Designing a minibinder against a Streptomyces nucleic acid-binding protein

The target was a nucleic acid-binding protein from Streptomyces, or possibly one domain of it: MSTDFPDDLVQLQRDLHATTADLKAFLDQHPGSPEPTDGWTDRPGEGYWRDRQREPSPGWSDDDKAREQELRQQLLDLIDQVHTHPYWESLTGPDLVKARMKLKHVDDEPDEG

The starting minibinder had this sequence: SDYYEYREKILNLLYEVIQEVLYYLEEILKEYREVLENGGSESDIFEVYKEMEDVRYDYGYDILLLLELLQQ

A model of the two together, with the target as the first chain:
Amino acid sequence: MSTDFPDDLVQLQRDLHATTADLKAFLDQHPGSPEPTDGWTDRPGEGYWRDRQREPSPGWSDDDKAREQELRQQLLDLIDQVHTHPYWESLTGPDLVKARMKLKHVDDEPDEG
Amino acid sequence: SDYYEYREKILNLLYEVIQEVLYYLEEILKEYREVLENGGSESDIFEVYKEMEDVRYDYGYDILLLLELLQQ
Repeated sequence: MSTDFPDDLVQLQRDLHATTADLKAFLDQHPGSPEPTDGWTDRPGEGYWRDRQREPSPGWSDDDKAREQELRQQLLDLIDQVHTHPYWESLTGPDLVKARMKLKHVDDEPDEG
Repeated sequence: SDYYEYREKILNLLYEVIQEVLYYLEEILKEYREVLENGGSESDIFEVYKEMEDVRYDYGYDILLLLELLQQ
């Protein structure tokens, strides 16, 4: 609960947190890349201390690509709405930065020193 | 249009966020210099360090998130 911020700004921040989590969960469920790629491997013996490789990616379905783009657009819109919210117009300099950081923790419990 | 508008919005946000961070970091560095010049304690220096860590954590998250969006 935040008593320092307008309710609509708090809700935007909560939506931003939720959308960020949705995008991360989506990406965790879709390893590889949206577009097909060939994998690669260090040649045997060329990576003396380590042999690195990357598995090929078959790409994602069109529906999965569209879902990722939707999540990214939603996230960008939320970031923009938070950043350009009229509340910030009353703050400048260090006070503005501190307030922006405080909003990011709107759902956190206050810490003890 | 959507491709360029999307990326341009991200770039504008990154620029604004970075400018805000740089301004605040400059103020923190001025505070650090004053602590050193006025013989401040190790505790005073540690508090300035904590301010830098708060900025790095919170604003670093924003910058990394915007950069993630930009790579598409």

Every structure and every change in binding described here was predicted by computer, and none was observed in an experiment.

1. Applied to the starting binder, Y24F, Y32K and L65Q were predicted to favor binding. On the binder's first helix, Tyr24 had rested against the target's Pro94, Val97, Lys98 and Met101, and phenylalanine, the same ring without the hydroxyl, kept all but Met101. On the second helix, Leu65 had touched the target's Leu75 and Ile79, whereas glutamine kept Ile79 and formed a hydrogen bond to the target's Thr20. Binder position 32 made no lasting contact in either form. The new hydrogen bond may have helped, but the replacements came together, so none could be singled out. This variant became the best design so far.

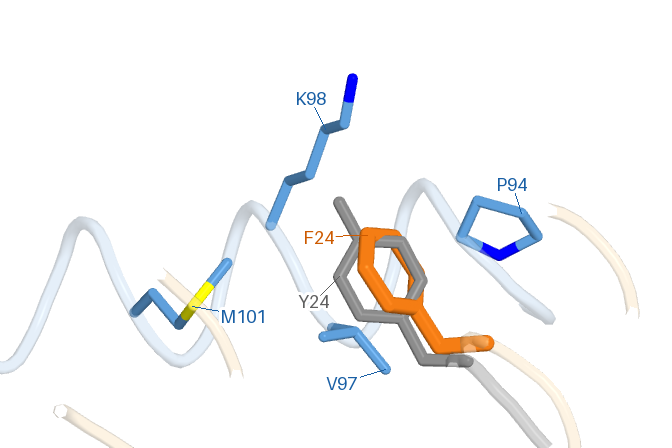
The Y24F site, with the old side chain in gray, the new one in orange, and the target's Pro94, Val97, Lys98 and Met101 in blue. Only one of the repeated predictions is pictured each time, with dashes for its possible hydrogen bonds; the discussion ignores those that don't recur across predictions.

2. Y6F, L13Y and D62Q were strongly unfavorable for predicted binding. The binder's Tyr6 had lain against the target's Gln73 and Leu76, its Leu13 against Asp80 and His83, and its Asp62 had formed a salt bridge with Lys104. The variant could not be placed reliably on the target, so there were no new contacts to read. Crowding at position 13 and the lost charge at 62 were both plausible causes, and the replacements were dropped.

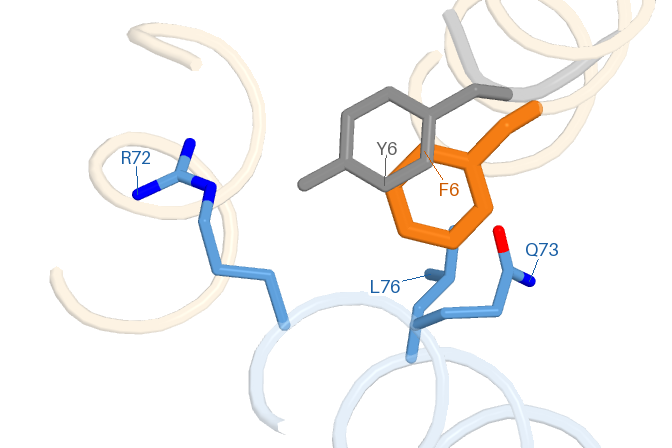
Y6F, overlaid on the earlier design's pose, beside the target's Arg72, Gln73 and Leu76.

3. The binder next received I10T, V17L and Q71M, and the computed outcome for binding was a steep decline. Its Ile10 had contacted the target's Leu76, its Val17 had just grazed His83, and its Gln71 had shared a backbone hydrogen bond with Arg72. No dependable arrangement of the complex emerged. The smaller, more polar threonine may have been a poor partner for the target's leucine, although that replacement was never tested alone. None was kept.

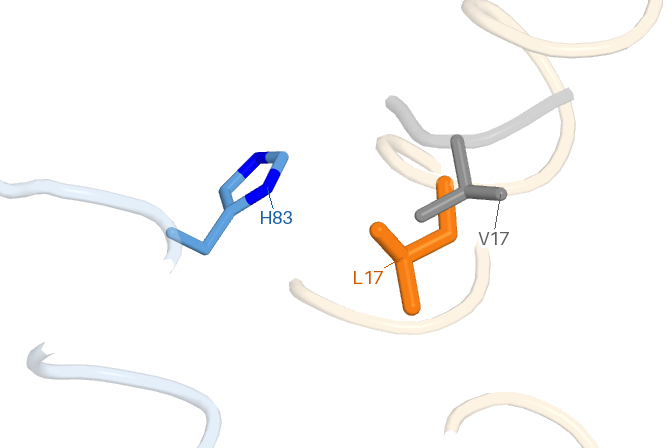
V17L beside the target's His83.

4. According to the prediction, L13F, F24P and L69M made the binder far worse at holding the target. Besides Leu13 and Phe24, this removed the binder's Leu69, which had nestled among the target's Arg72, Leu75 and Leu76, with a backbone hydrogen bond to Arg72. Where the variant sat was uncertain. Proline tends to disrupt a helix and so was a natural suspect, but each replacement altered a contact residue. The best design so far stood.

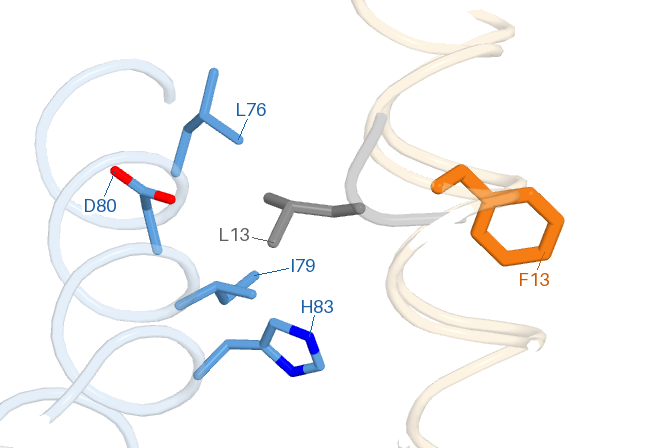
L13F, overlaid on the earlier design's pose, with the target's Leu76, Ile79, Asp80 and His83.

5. With L13F, F24L and D54E swapped in, the design ended up a much weaker predicted binder. The binder's Asp54 had touched the target's Met101, near the patch from Pro94 to Lys98 that its Phe24 covered. The new complex was too uncertain to interpret. A bulky ring at binder position 13 may have fitted badly, though losing the ring at 24 or lengthening the acid at 54 could also have mattered. The variant was set aside.

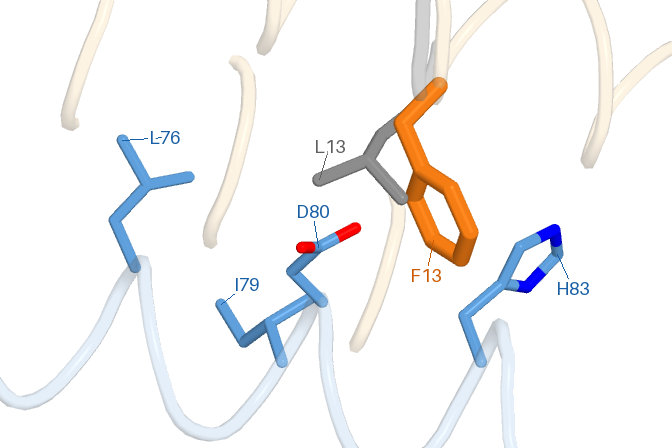
L13F near the target's Leu76, Ile79, Asp80 and His83, with the variant superimposed on the earlier pose.

6. Applied to the best design so far, E16T, D58Q and E68D heavily disfavored modelled binding. The binder's Glu16 had hydrogen-bonded to the target's His83. Its Asp58 had sat against the target's Met101 and Lys104 while hydrogen-bonding to His105, and its Glu68 had shared a backbone hydrogen bond with Arg72. Such bonds depend on reach and angle, and every replacement changed a side chain's length. Without a trustworthy structure that explanation remained a guess, and nothing was carried forward.

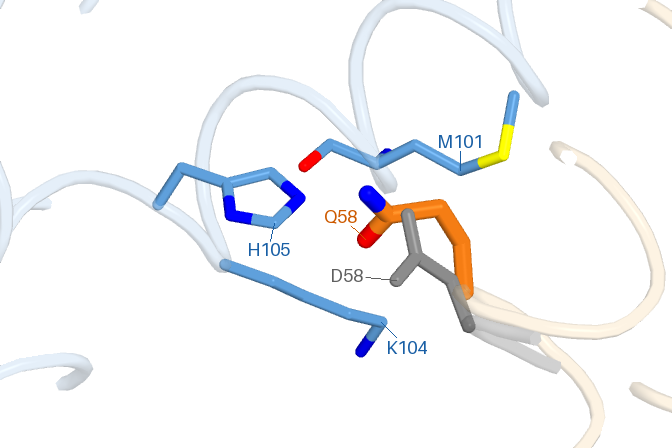
D58Q, overlaid on the earlier design's pose, with the target's Met101, Lys104 and His105.

7. E20L, D62G and Q72E were very unfavorable for computed binding. The binder's Glu20 and Asp62 had formed salt bridges with the target's Arg100 and Lys104, respectively, while its terminal Gln72 had only brushed the target's Arg72. The variant found no convincing position and was discarded. Neither leucine nor glycine can pair with a positive charge, and glycine also loosens helices, which together offered a likely explanation.

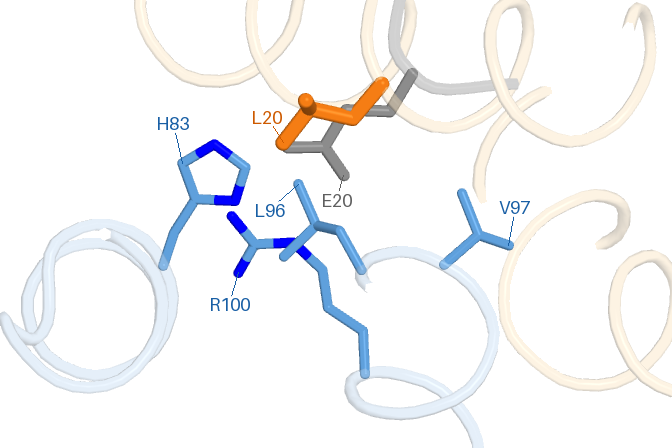
E20L, superimposed on the earlier pose, among the target's His83, Leu96, Val97 and Arg100.

8. The next change to the binder was L13M, E51N and Q71G, and predicted binding fell sharply. The binder's Glu51 had made a salt bridge with the target's Lys98, which neutral asparagine could not reproduce. Its Leu13, facing the target's Asp80 and His83, and its Gln71, next to Arg72, both gave way to more flexible residues. The binding arrangement was unresolved, so the cost could not be divided among the replacements, and all were dropped.

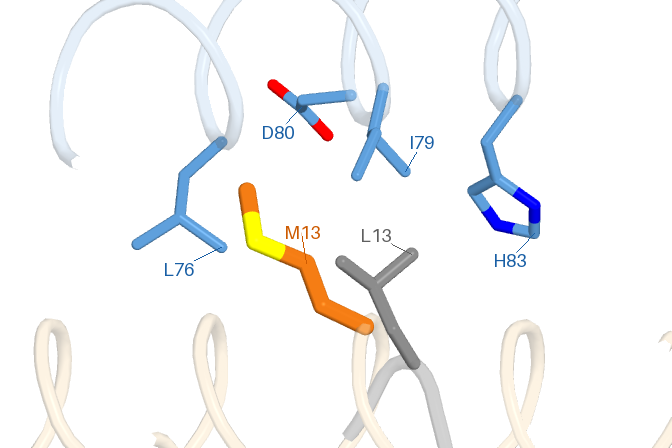
L13M with the target's Leu76, Ile79, Asp80 and His83.

9. According to the prediction, L13Q alone made the binder far worse at holding the target. Leucine had fitted against the target's Asp80 and His83, and with glutamine the binder could no longer be placed with any certainty. Although those neighbors were polar, the site appeared to need a compact hydrophobic side chain. That reading also fitted the variants carrying tyrosine, phenylalanine or methionine here, but only this one isolated the position. Leu13 stayed.

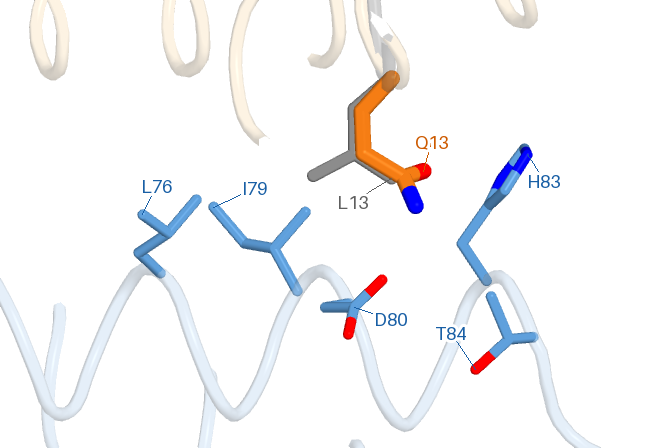
L13Q, overlaid on the earlier design's pose, with the target's Leu76, Ile79, Asp80, His83 and Thr84.

10. Swapping in K9G, E20D and L66W left a binder expected to be much weaker. Its Lys9 had lain along the target's Leu76 and Asp80 and formed a salt bridge with Asp77, its Glu20 had paired with Arg100, and its Leu66 had touched Ile79. No reliable new contacts could be assigned. Glycine removed a side chain outright, aspartate may have been too short, and tryptophan may have been too large. The best design so far was unchanged.

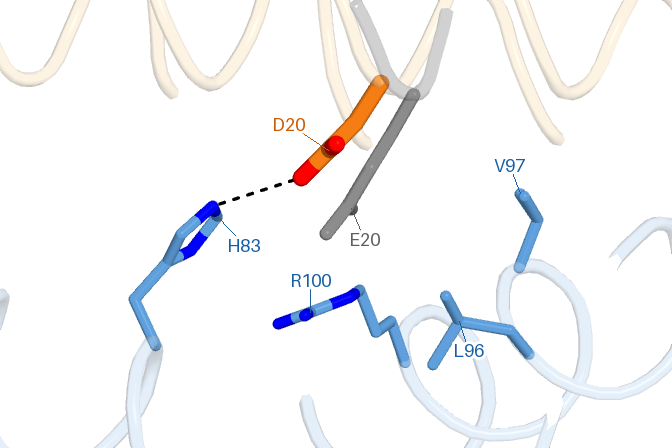
E20D with the target's His83, Leu96, Val97 and Arg100.

11. Applied to the best design so far, L11R, V17K and Y61E strongly favored predicted binding. The binder's Tyr61 had scarcely reached the target's Thr20, whereas Glu61 formed a salt bridge with the target's Lys104. The binder's Lys17 met the target's His83 more fully than valine had, though it brought a positive charge near Arg100, and binder position 11 stayed out of steady contact. Elsewhere, the binder's Val55 gained contact with the target's Val97, its Asp58 gained a backbone hydrogen bond with Lys104 and settled against His105, and its Tyr59 lost Met101. The added charge pair and a closer seating of the second helix may have explained the gain, but no replacement was isolated. All three were carried forward.

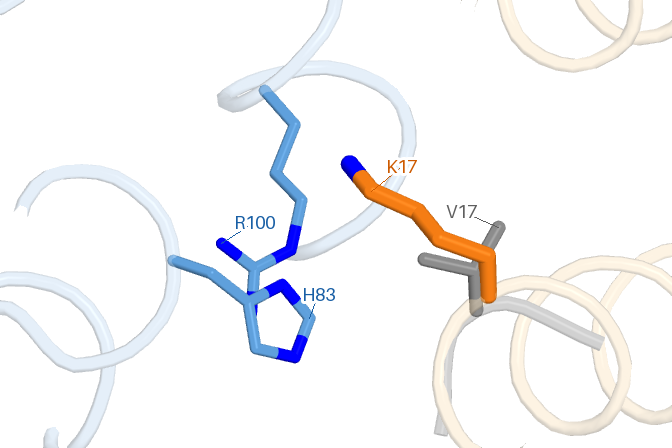
V17K with the target's His83 and Arg100.

12. L69N was highly unfavorable for modelled binding. Near the end of the binder's second helix, Leu69 had fitted against the target's Arg72, Leu75 and Leu76. Asparagine made a hydrogen bond to Arg72 but gave up all of that close packing. A polar link evidently could not substitute for covering the target's leucines, and Leu69 was retained.

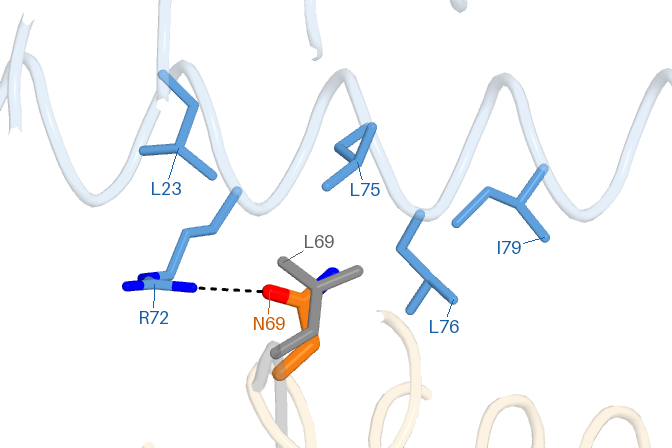
L69N with the target's Leu23, Arg72, Leu75, Leu76 and Ile79.

13. A single replacement, I28K, was made in the binder, and the predicted outcome for binding was an improvement. Ile28, on the first helix, had made no lasting contact with the target. The new lysine lay near the target's Lys98, where like charges would ordinarily repel, so the contacts did not explain the gain. The variant became the best design so far.

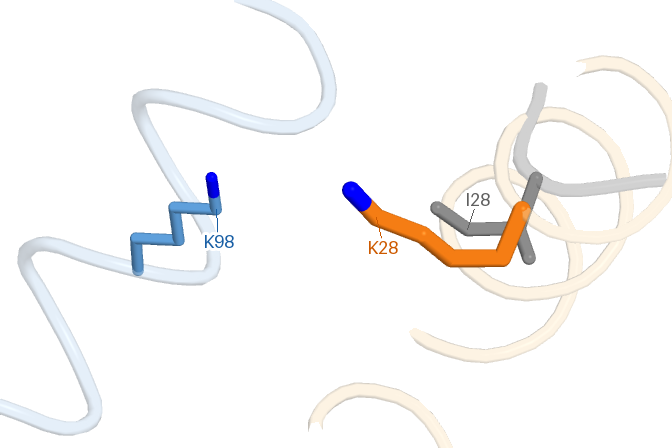
I28K beside the target's Lys98.

14. According to the prediction, Y6F, E26A and E47R made the binder neither appreciably better nor worse at holding the target. The binder's Phe6 kept tyrosine's contacts with the target's Gln73 and Leu76 and added Arg72, while binder positions 26 and 47 had no steady contact before or after. The tyrosine hydroxyl therefore seemed dispensable, which pointed toward L13Y or D62Q as the trouble in the second variant. These replacements were not adopted.

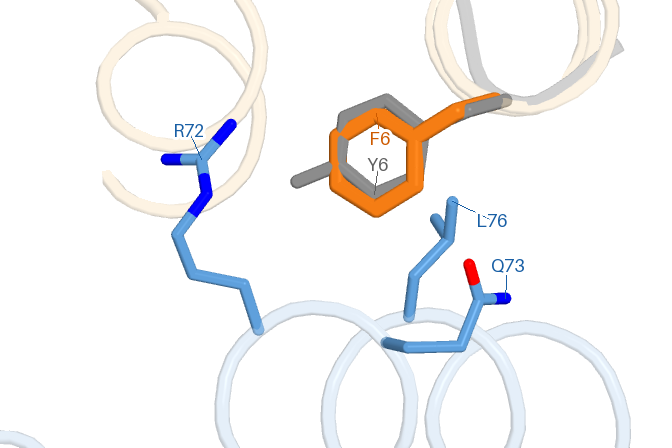
Y6F with the target's Arg72, Gln73 and Leu76.

15. With L69V swapped in, the design ended up a weaker predicted binder. Valine still touched the target's Leu75 and Leu76 but lost both the side-chain contact and the backbone hydrogen bond with Arg72. The binder's Asp58 also ceased to rest against the target's Lys104. The decline was milder than with asparagine, suggesting that hydrophobic character supplied part of what this site needed and leucine's longer reach supplied more. Leucine stayed.

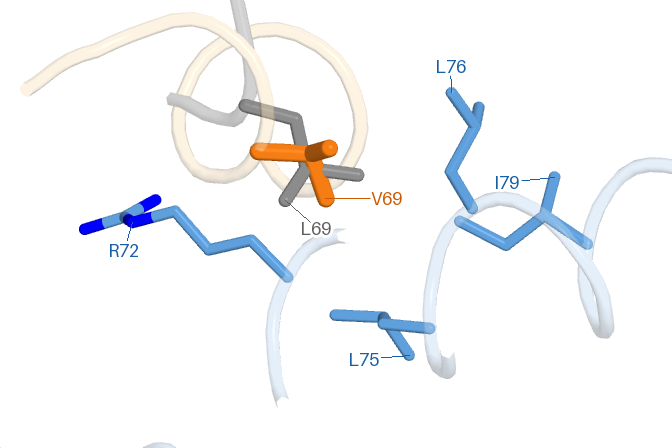
L69V with the target's Arg72, Leu75, Leu76 and Ile79.

16. Applied to the best design so far, E20Q, E51A and L66F greatly disfavored computed binding. The binder's Gln20 touched the target's Leu96 and Val97 instead of pairing with Arg100, its Ala51 lost the salt bridge to Lys98, and its Phe66 kept leucine's contact with Ile79. Farther off, the binder's Lys9 lost the target's Leu76 and Asp77, and its Leu13 lost Asp80. Its Tyr59 gained contact with the target's Arg100 and its Glu68 a salt bridge with Arg72, but these did not compensate. Removing the two acids may have unseated the first helix, though the larger ring at 66 could not be excluded. The variant was rejected.

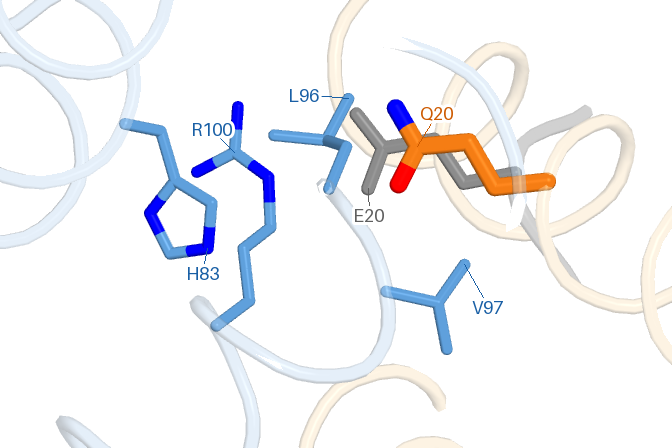
E20Q with the target's His83, Leu96, Val97 and Arg100.

The best design overall was the thirteenth variant, which carried L11R, V17K, Y24F, I28K, Y32K, Y61E and L65Q. It was predicted to bind far better than the starting design, with a confidently modelled interface.

Its sequence was: SDYYEYREKIRNLLYEKIQEVLYFLEEKLKEKREVLENGGSESDIFEVYKEMEDVRYDYGEDILQLLELLQQ

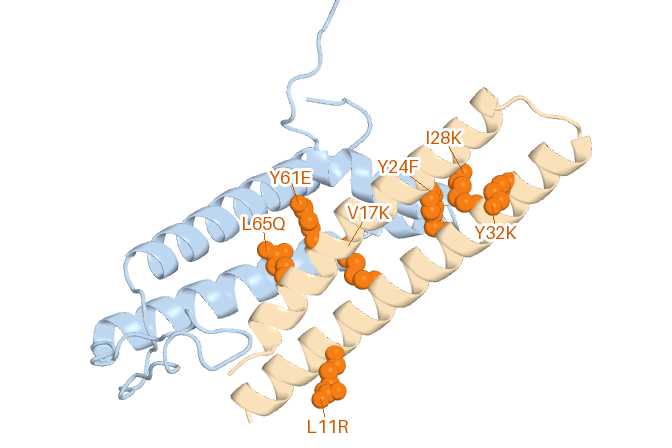
The whole final complex, with the target in pale blue, the binder in pale orange, and the side chains that differ from the start as orange spheres.

So what did this target want from a binder? The predictions favored two helices that laid hydrophobic side chains along the target's stretch from Arg72 to His83. The clearest needs were leucines at binder positions 13 and 69, accompanied by Ile10, Leu66 and either tyrosine or phenylalanine at 6. The binder's Tyr23, Phe24, Val55 and Tyr59 covered a second patch, around the target's Pro94, Val97 and Met101.

Around these patches, the favored designs paired charges: the binder's Lys9 with the target's Asp77 and Asp80, its Glu20 with Arg100, its Glu51 with Lys98, and its Glu61 and Asp62 with Lys104. Hydrogen bonds joined the binder's Asp58 and Gln65 to the target's His105 and Thr20. Support for these pairings came from combined replacements, and charge matching was not absolute, since the binder's Lys17 and Lys28 both sat near positive target residues. The predictions argued most directly against a polar amide at binder position 13 or 69 and a shorter side chain at 69. More tentatively, they argued against rings at 13, proline or glycine within the contacting helices, and removing the acids that faced the target's Lys98, Arg100 and Lys104.